Scientist: The target is the large ribosomal subunit protein eL33y from Arabidopsis thaliana.

Its sequence: MVKGRQGERVRLYVRGTILGYKRSKSNQYPNTSLVQIEGVNTQEEVNWYKGKRMAYIYKAKTKKNGSHYRCIWGKVTRPHGNSGVVRAKFTSNLPPKSMGSRVRVFMYPSNI

The starting design, a 79-residue minibinder: SKKELEKLADKYVPQFDDYSELEEAAKSNPVIKELLDLAKFYQKKFMSAKPKSKDATKYFITLFNLERYLEAALEIANQ

The two are predicted to dock like this:
């Protein structure tokens, strides 16, 4: 839930959107996906996020640990082009329905 | 009610990137206050857990489910 104009606040994570992926067909190989991080528009800004983690959250048909919700962890690896798109590696294959979906980009592990 | 809250929570994928709206609502809504206190607890646990650990994942998913209930509770409060 995003407020319109606001004063100072503590942000828990930055929003991102999955744009697409370069297909990785095996669980033995990391999947590389393209992600647009909200407010990131330059390659220099992408470098600020290198090494930061992200989570794709989804609802599964079966429960695990008492919940239908699960996540796939990812990590910002490098810029894609000059417009602020990031390449991210995920620990398992992102499903096709994840395209256009939100991810949460966290500020850890910290470089700061 | 809890049952109503659980049913409504199935409709939401929460997008809370800060707690400012929830903090305001919690001043006058005990259900939101209680849920928000729990969410803050699990947020702290998540942030202090080792990255990629099973504990970090467990805390994060618990936090996310609390946020689903918070979104539903806000919807009820705004009716």
């Amino acid at each position: 839930m995003v407020k319109g104009r606001q004063g100072e606040r503590v942000r828990l994570y930055v929003r991102g959107t999955i744009l697409g992926y370069k297909r990785s067909k095996s669980n033995q190989y990391p999947n590389t996906s393209l992600v647009q991080i909200e407010g990131v528009n330059t390659q220099e800004e992408v470098n600020w996020y290198k090494g930061k983690r992200m989570a794709y959250i989804y609802k599964a048909k079966t429960k695990k640990n008492g919940s239908h919700y699960r996540c796939i962890w990812g990590k910002v690896t490098r810029p894609h082009g000059n417009s602020g798109v990031v390449r991210a590696k995920f620990t398992s294959n992102l499903p096709p329905k994840s395209m256009g979906s939100r991810v949460r980009v966290f500020m850890y592990p910290s470089n700061i | 009610s809890k049952k109503e809250l659980e049913k409504l929570a199935d409709k939401y994928v929460p997008q809370f990137d800060d707690y400012s709206e929830l903090e305001e609502a919690a001043k006058s809504n005990p259900v939101i206050k209680e849920l928000l206190d729990l969410a803050k607890f699990y947020q702290k646990k998540f942030m202090s857990a080792k990255p990629k650990s099973k504990d970090a994942t467990k805390y994060f998913i618990t936090l996310f489910n609390l946020e689903r209930y918070l979104e539903a509770a806000l919807e009820i409060a705004n009716q």

Where does the binder sit?

Colleague: Across strands and loops where the target's hydrophobic I57, W73 and F106 lie near basic R15, R53 and R104. All structures and binding outcomes here are computed rather than measured.

Scientist: The first candidate is K52M. The binder's loop lysine rests against the target's R53, a like charge. How does it compare with the start?

Colleague: It is predicted to bind comparably, so the starting design stays. Methionine leaves R53 for the target's W73 and T91, while backbone hydrogen bonds to the target's Y13 and R104 are lost elsewhere. Gains and losses may cancel.

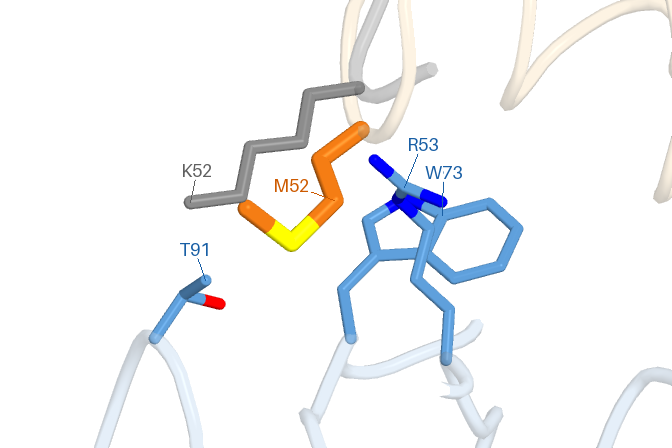
K52M, with the old side chain gray, the new one orange and target residues R53, W73 and T91 blue. Here and below, any dashes link polar atoms that lie close in one sampled model; the discussion ignores those that don't recur across predictions.

Scientist: Would S20D, P51V and K52D together hurt the binder's grip? S20 in helix 2 has no steady contact, and both loop residues touch the target's R53.

Colleague: No, predicted binding holds steady, and the changes are dropped. V51 still touches R53, while D20 and D52 form salt bridges with the target's R5 and R53 respectively. These may barely repay the cost of shedding water.

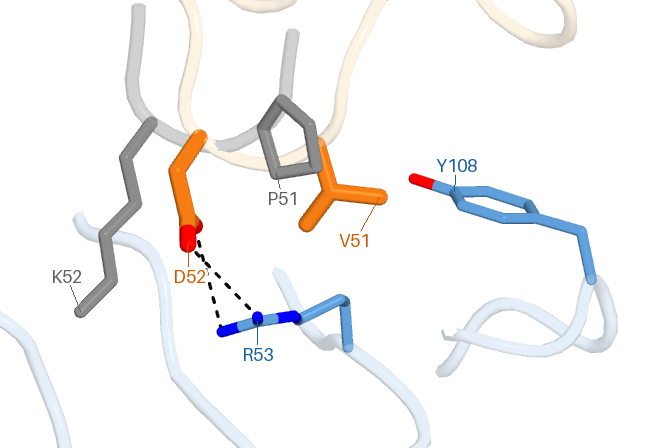
K52D and P51V, with target residues R53 and Y108.

Scientist: How would you describe the impact of Q15G? This loop glutamine's backbone hydrogen-bonds to the target's Y13 and R15.

Colleague: Negative, by prediction, so it is set aside. Glycine keeps only the R15 bond, and neighbouring binder residues lose backbone bonds to the target's L12 and R104. Its flexibility probably loosens the loop.

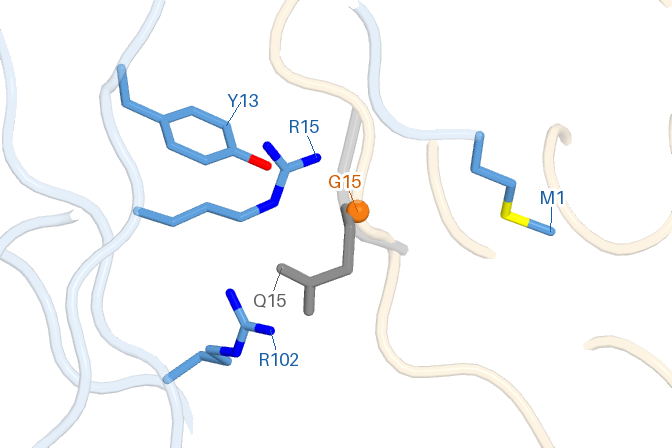
Q15G, with target residues Y13, R15 and R102.

Scientist: Is binding enhanced by S48N with K52M? S48 in helix 3 has no lasting contact, and K52 lies against the target's R53.

Colleague: Yes, slightly, in the prediction, making this the best design so far. N48 finds no steady partner, while M52 touches the target's R53 and W73. Removing repulsion may help, but K52M alone was neutral, so neither change earns sole credit.

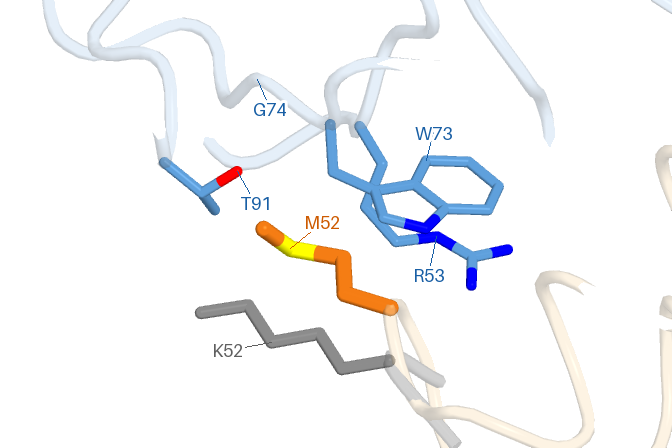
K52M, with target residues R53, W73 and T91.

Scientist: From there, are D17W and K58T expected to increase affinity? Loop residue D17 has a salt bridge to the target's R15, touches Y13 and pairs backbones with L12. K58 in helix 4 grazes the target's N65.

Colleague: No, a decrease is expected, and neither is kept. W17 retains the backbone pairing and lies against the target's R11, Y13 and R15, while T58 has no steady contact. Losing the salt bridge may matter, though the changes aren't separated.

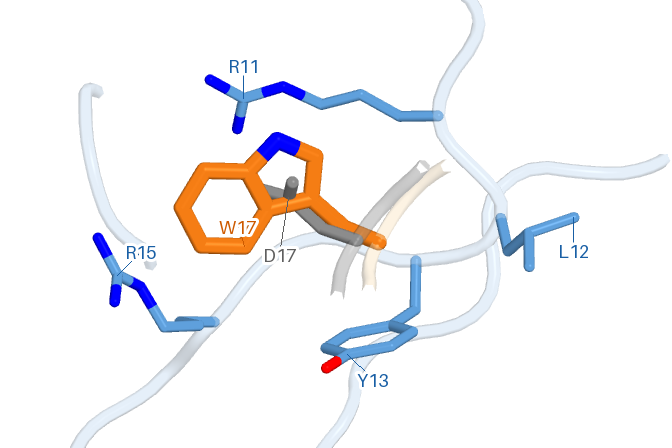
D17W, with target residues R11, L12, Y13 and R15.

Scientist: Is it true that Q15D leaves binding unaffected? The glutamine now hydrogen-bonds to the target's R15 through both backbone and side chain.

Colleague: No, predicted binding rises, and this becomes the best design so far. Aspartate keeps the backbone bond, hydrogen-bonds to the target's Y13 and forms salt bridges with R15 and R102. A short acidic side chain seems to suit this pair of arginines.

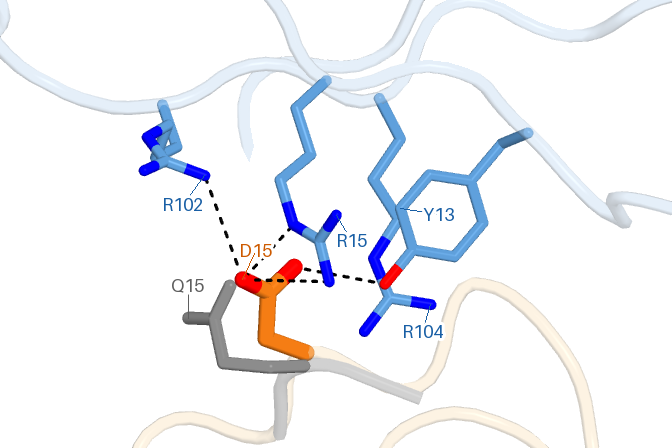
Q15D, with target residues Y13, R15, R102 and R104.

Scientist: Following S1G, K44R and F60L, how does the binder compare? Neither terminal S1 nor K44 in helix 3 has a steady contact. F60 in helix 4 covers the target's A55, I57, C71, W73, R104 and F106.

Colleague: It is predicted to bind better, and all three changes carry forward. G1 and R44 remain without partners, while L60 nestles against the target's I57, W73 and F106. Leucine may fit this patch more comfortably, but its contribution isn't isolated.

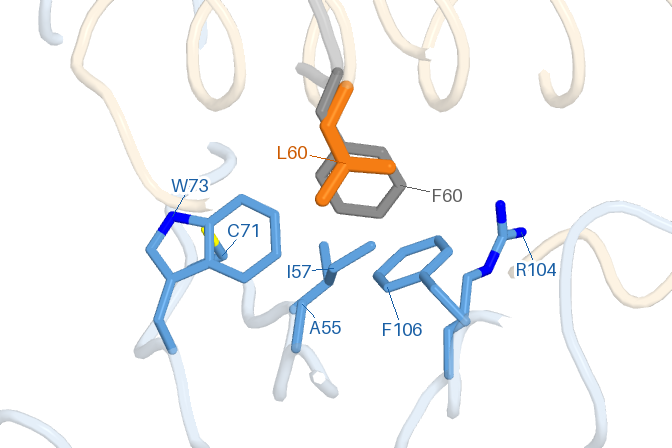
F60L, with target residues including I57, W73 and F106.

Scientist: Would N29D, in a loop position with no steady target contact, weaken the grip?

Colleague: No, binding is expected to hold steady, and N29 stays. The aspartate finds no partner either. Added contacts elsewhere, such as the binder's F46 with the target's L12, bring no evident benefit.

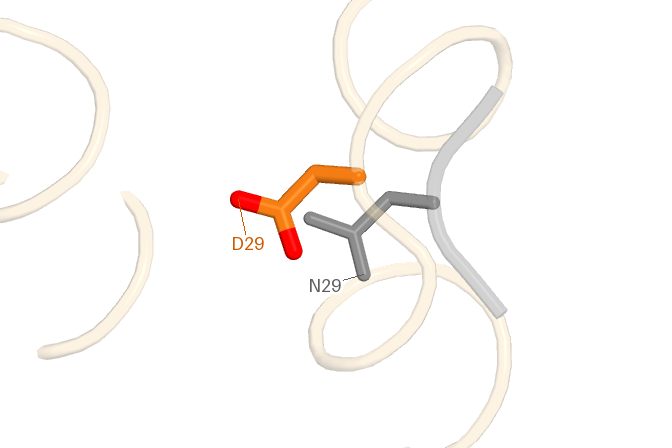
N29D, with no target residue close enough to draw.

Scientist: What is the impact of A49Q? This loop alanine also lacks a lasting contact.

Colleague: Negligible, according to the prediction, so it isn't kept. Glutamine only brushes the target's Y108, probably too lightly to matter, although the binder's F46 gains a backbone bond to that tyrosine.

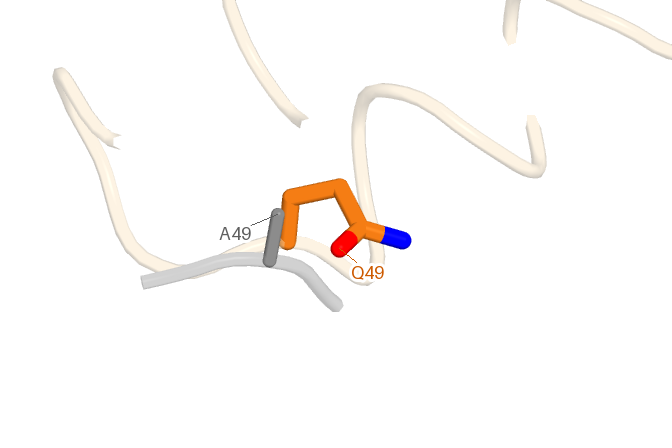
A49Q, with no target residue near enough to show.

Scientist: Is binding enhanced by A56T? This alanine in helix 4 just reaches the target's W73.

Colleague: No, modelled binding is diminished, and alanine stays. Threonine presses against W73, and the binder's D15 loses its salt bridge to the target's R102. The branched side chain may nudge the binder out of position.

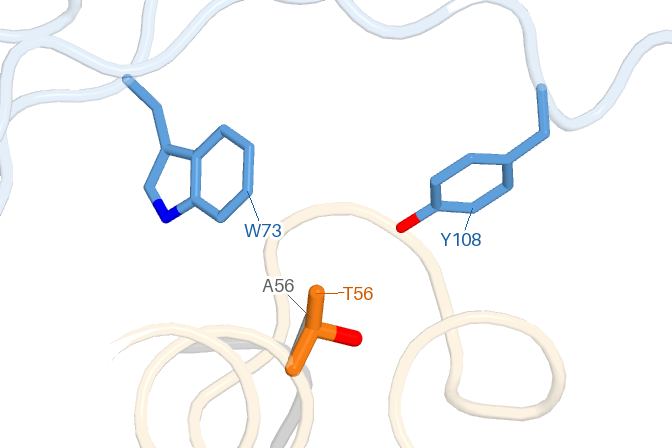
A56T, with target residues W73 and Y108.

Scientist: Is A72G expected to increase affinity? A72 sits in helix 4 with no steady hold on the target.

Colleague: Yes, an increase is expected, making this the best design so far. Glycine has no steady contact either, though the binder's Q43 gains a hydrogen bond to the target's Y108. Glycine usually destabilizes helices, and the contacts don't clearly explain this gain.

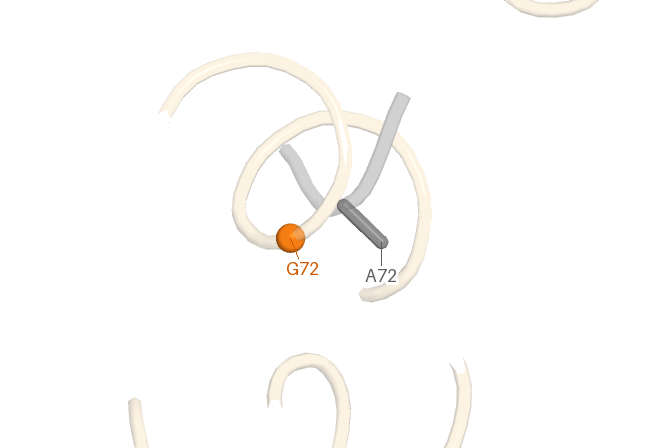
A72G, with no target residue within drawing range.

Scientist: Would M52K leave binding unaffected? The loop methionine rests on the target's R53 and W73.

Colleague: No, predicted binding drops, so methionine stays. Lysine touches both residues but brings positive charge beside R53, and the binder's Q43 loses its bond to the target's Y108. Repulsion is plausible, though the earlier neutral results at this position suggest its cost depends on the surrounding design.

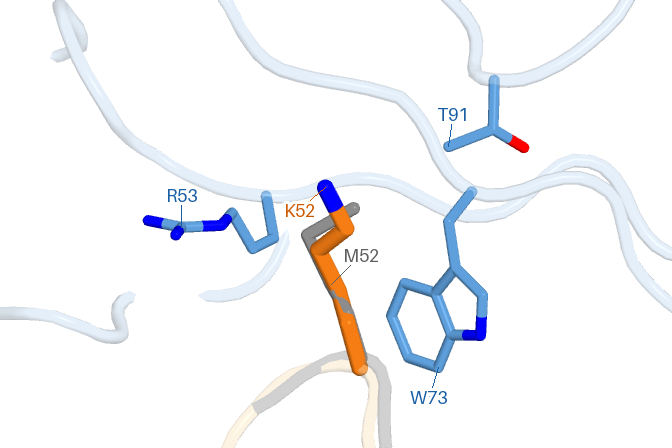
M52K, with target residues R53, W73 and T91.

Scientist: How does a candidate with S20Y, M52V and L60I compare? S20 skims the target's R9, M52 touches its R53 and W73, and L60 meets its I57, W73 and F106.

Colleague: It is predicted to bind worse and is set aside. Y20 gains contacts with the target's R5 and R9, and V52 keeps methionine's partners, but I60 loses the target's I57. The binder's D15 also loses its bridge to the target's R102. Valine and isoleucine branch near the backbone and may fit less well, though no single change can be blamed.

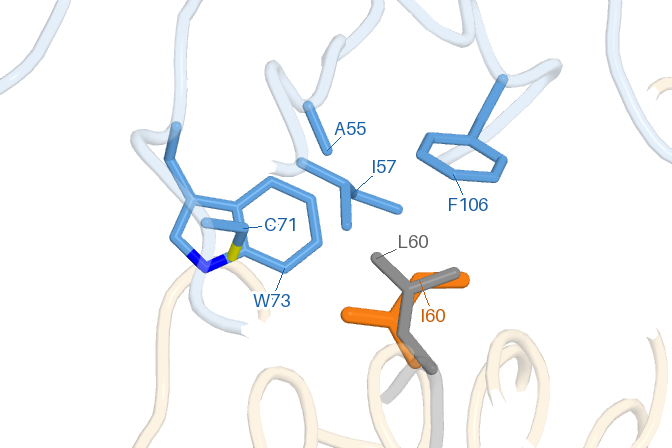
L60I, with target residues including I57, W73 and F106.

Scientist: Would D15A with L60F hurt the grip? D15 forms salt bridges with the target's R15 and R102, and L60 sits on its I57, W73 and F106.

Colleague: Yes, predicted binding weakens greatly, and neither is kept. A15 retains only a backbone bond to the target's Y13, while F60 regains its broader footprint. Losing the charge pairing probably hurts, given the Q15D result, but phenylalanine may contribute too.

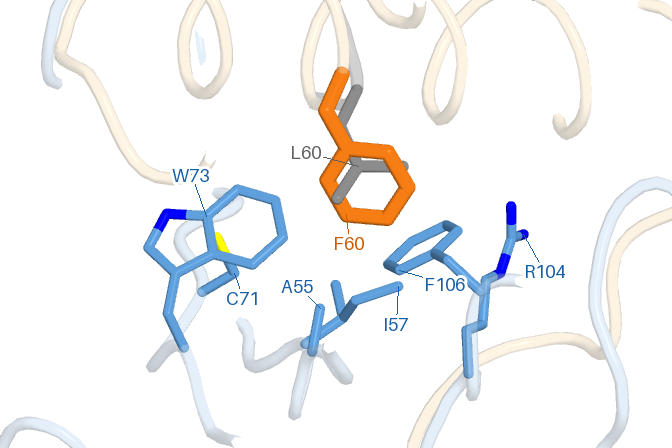
L60F, with target residues A55, I57, C71, W73, R104 and F106.

Scientist: Which design is best overall?

Colleague: The one carrying S1G, Q15D, K44R, S48N, K52M, F60L and A72G, which is predicted to bind far better than the start.

Its sequence: GKKELEKLADKYVPDFDDYSELEEAAKSNPVIKELLDLAKFYQRKFMNAKPMSKDATKYLITLFNLERYLEGALEIANQ

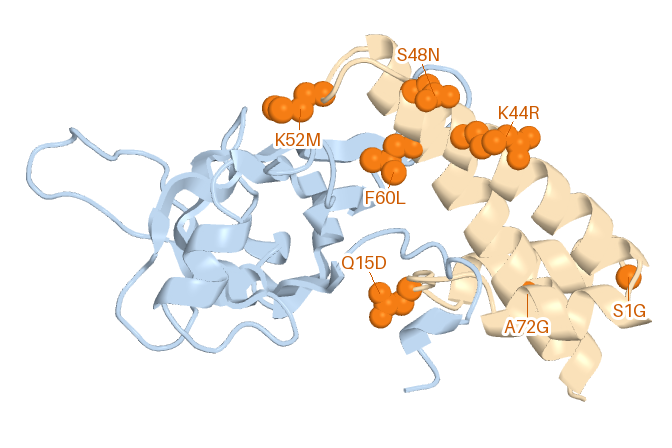
The final complex, with the target pale blue, the binder pale orange and side chains that differ from the start as orange spheres.

Scientist: What does this target want from a binder?

Colleague: The predictions favor a binder loop at positions 14 to 17 whose backbone bonds to the target, with aspartate at 15 facing the target's R15 and R102, and probably another at 17. They also favor hydrophobic cover from the binder's F46, L60 and F64 over the target's I57, W73 and F106, with uncharged M52 beside the target's R53. The binder's E67 pairs with the target's R104, though it, F46 and F64 are never varied.

They disfavor glycine at binder position 15, threonine in place of the small A56 and, in the final design, lysine at 52. Combinations that remove either loop aspartate also fare worse. Extra contacts alone don't ensure better predicted binding, and fit and well-placed charge appear to matter more.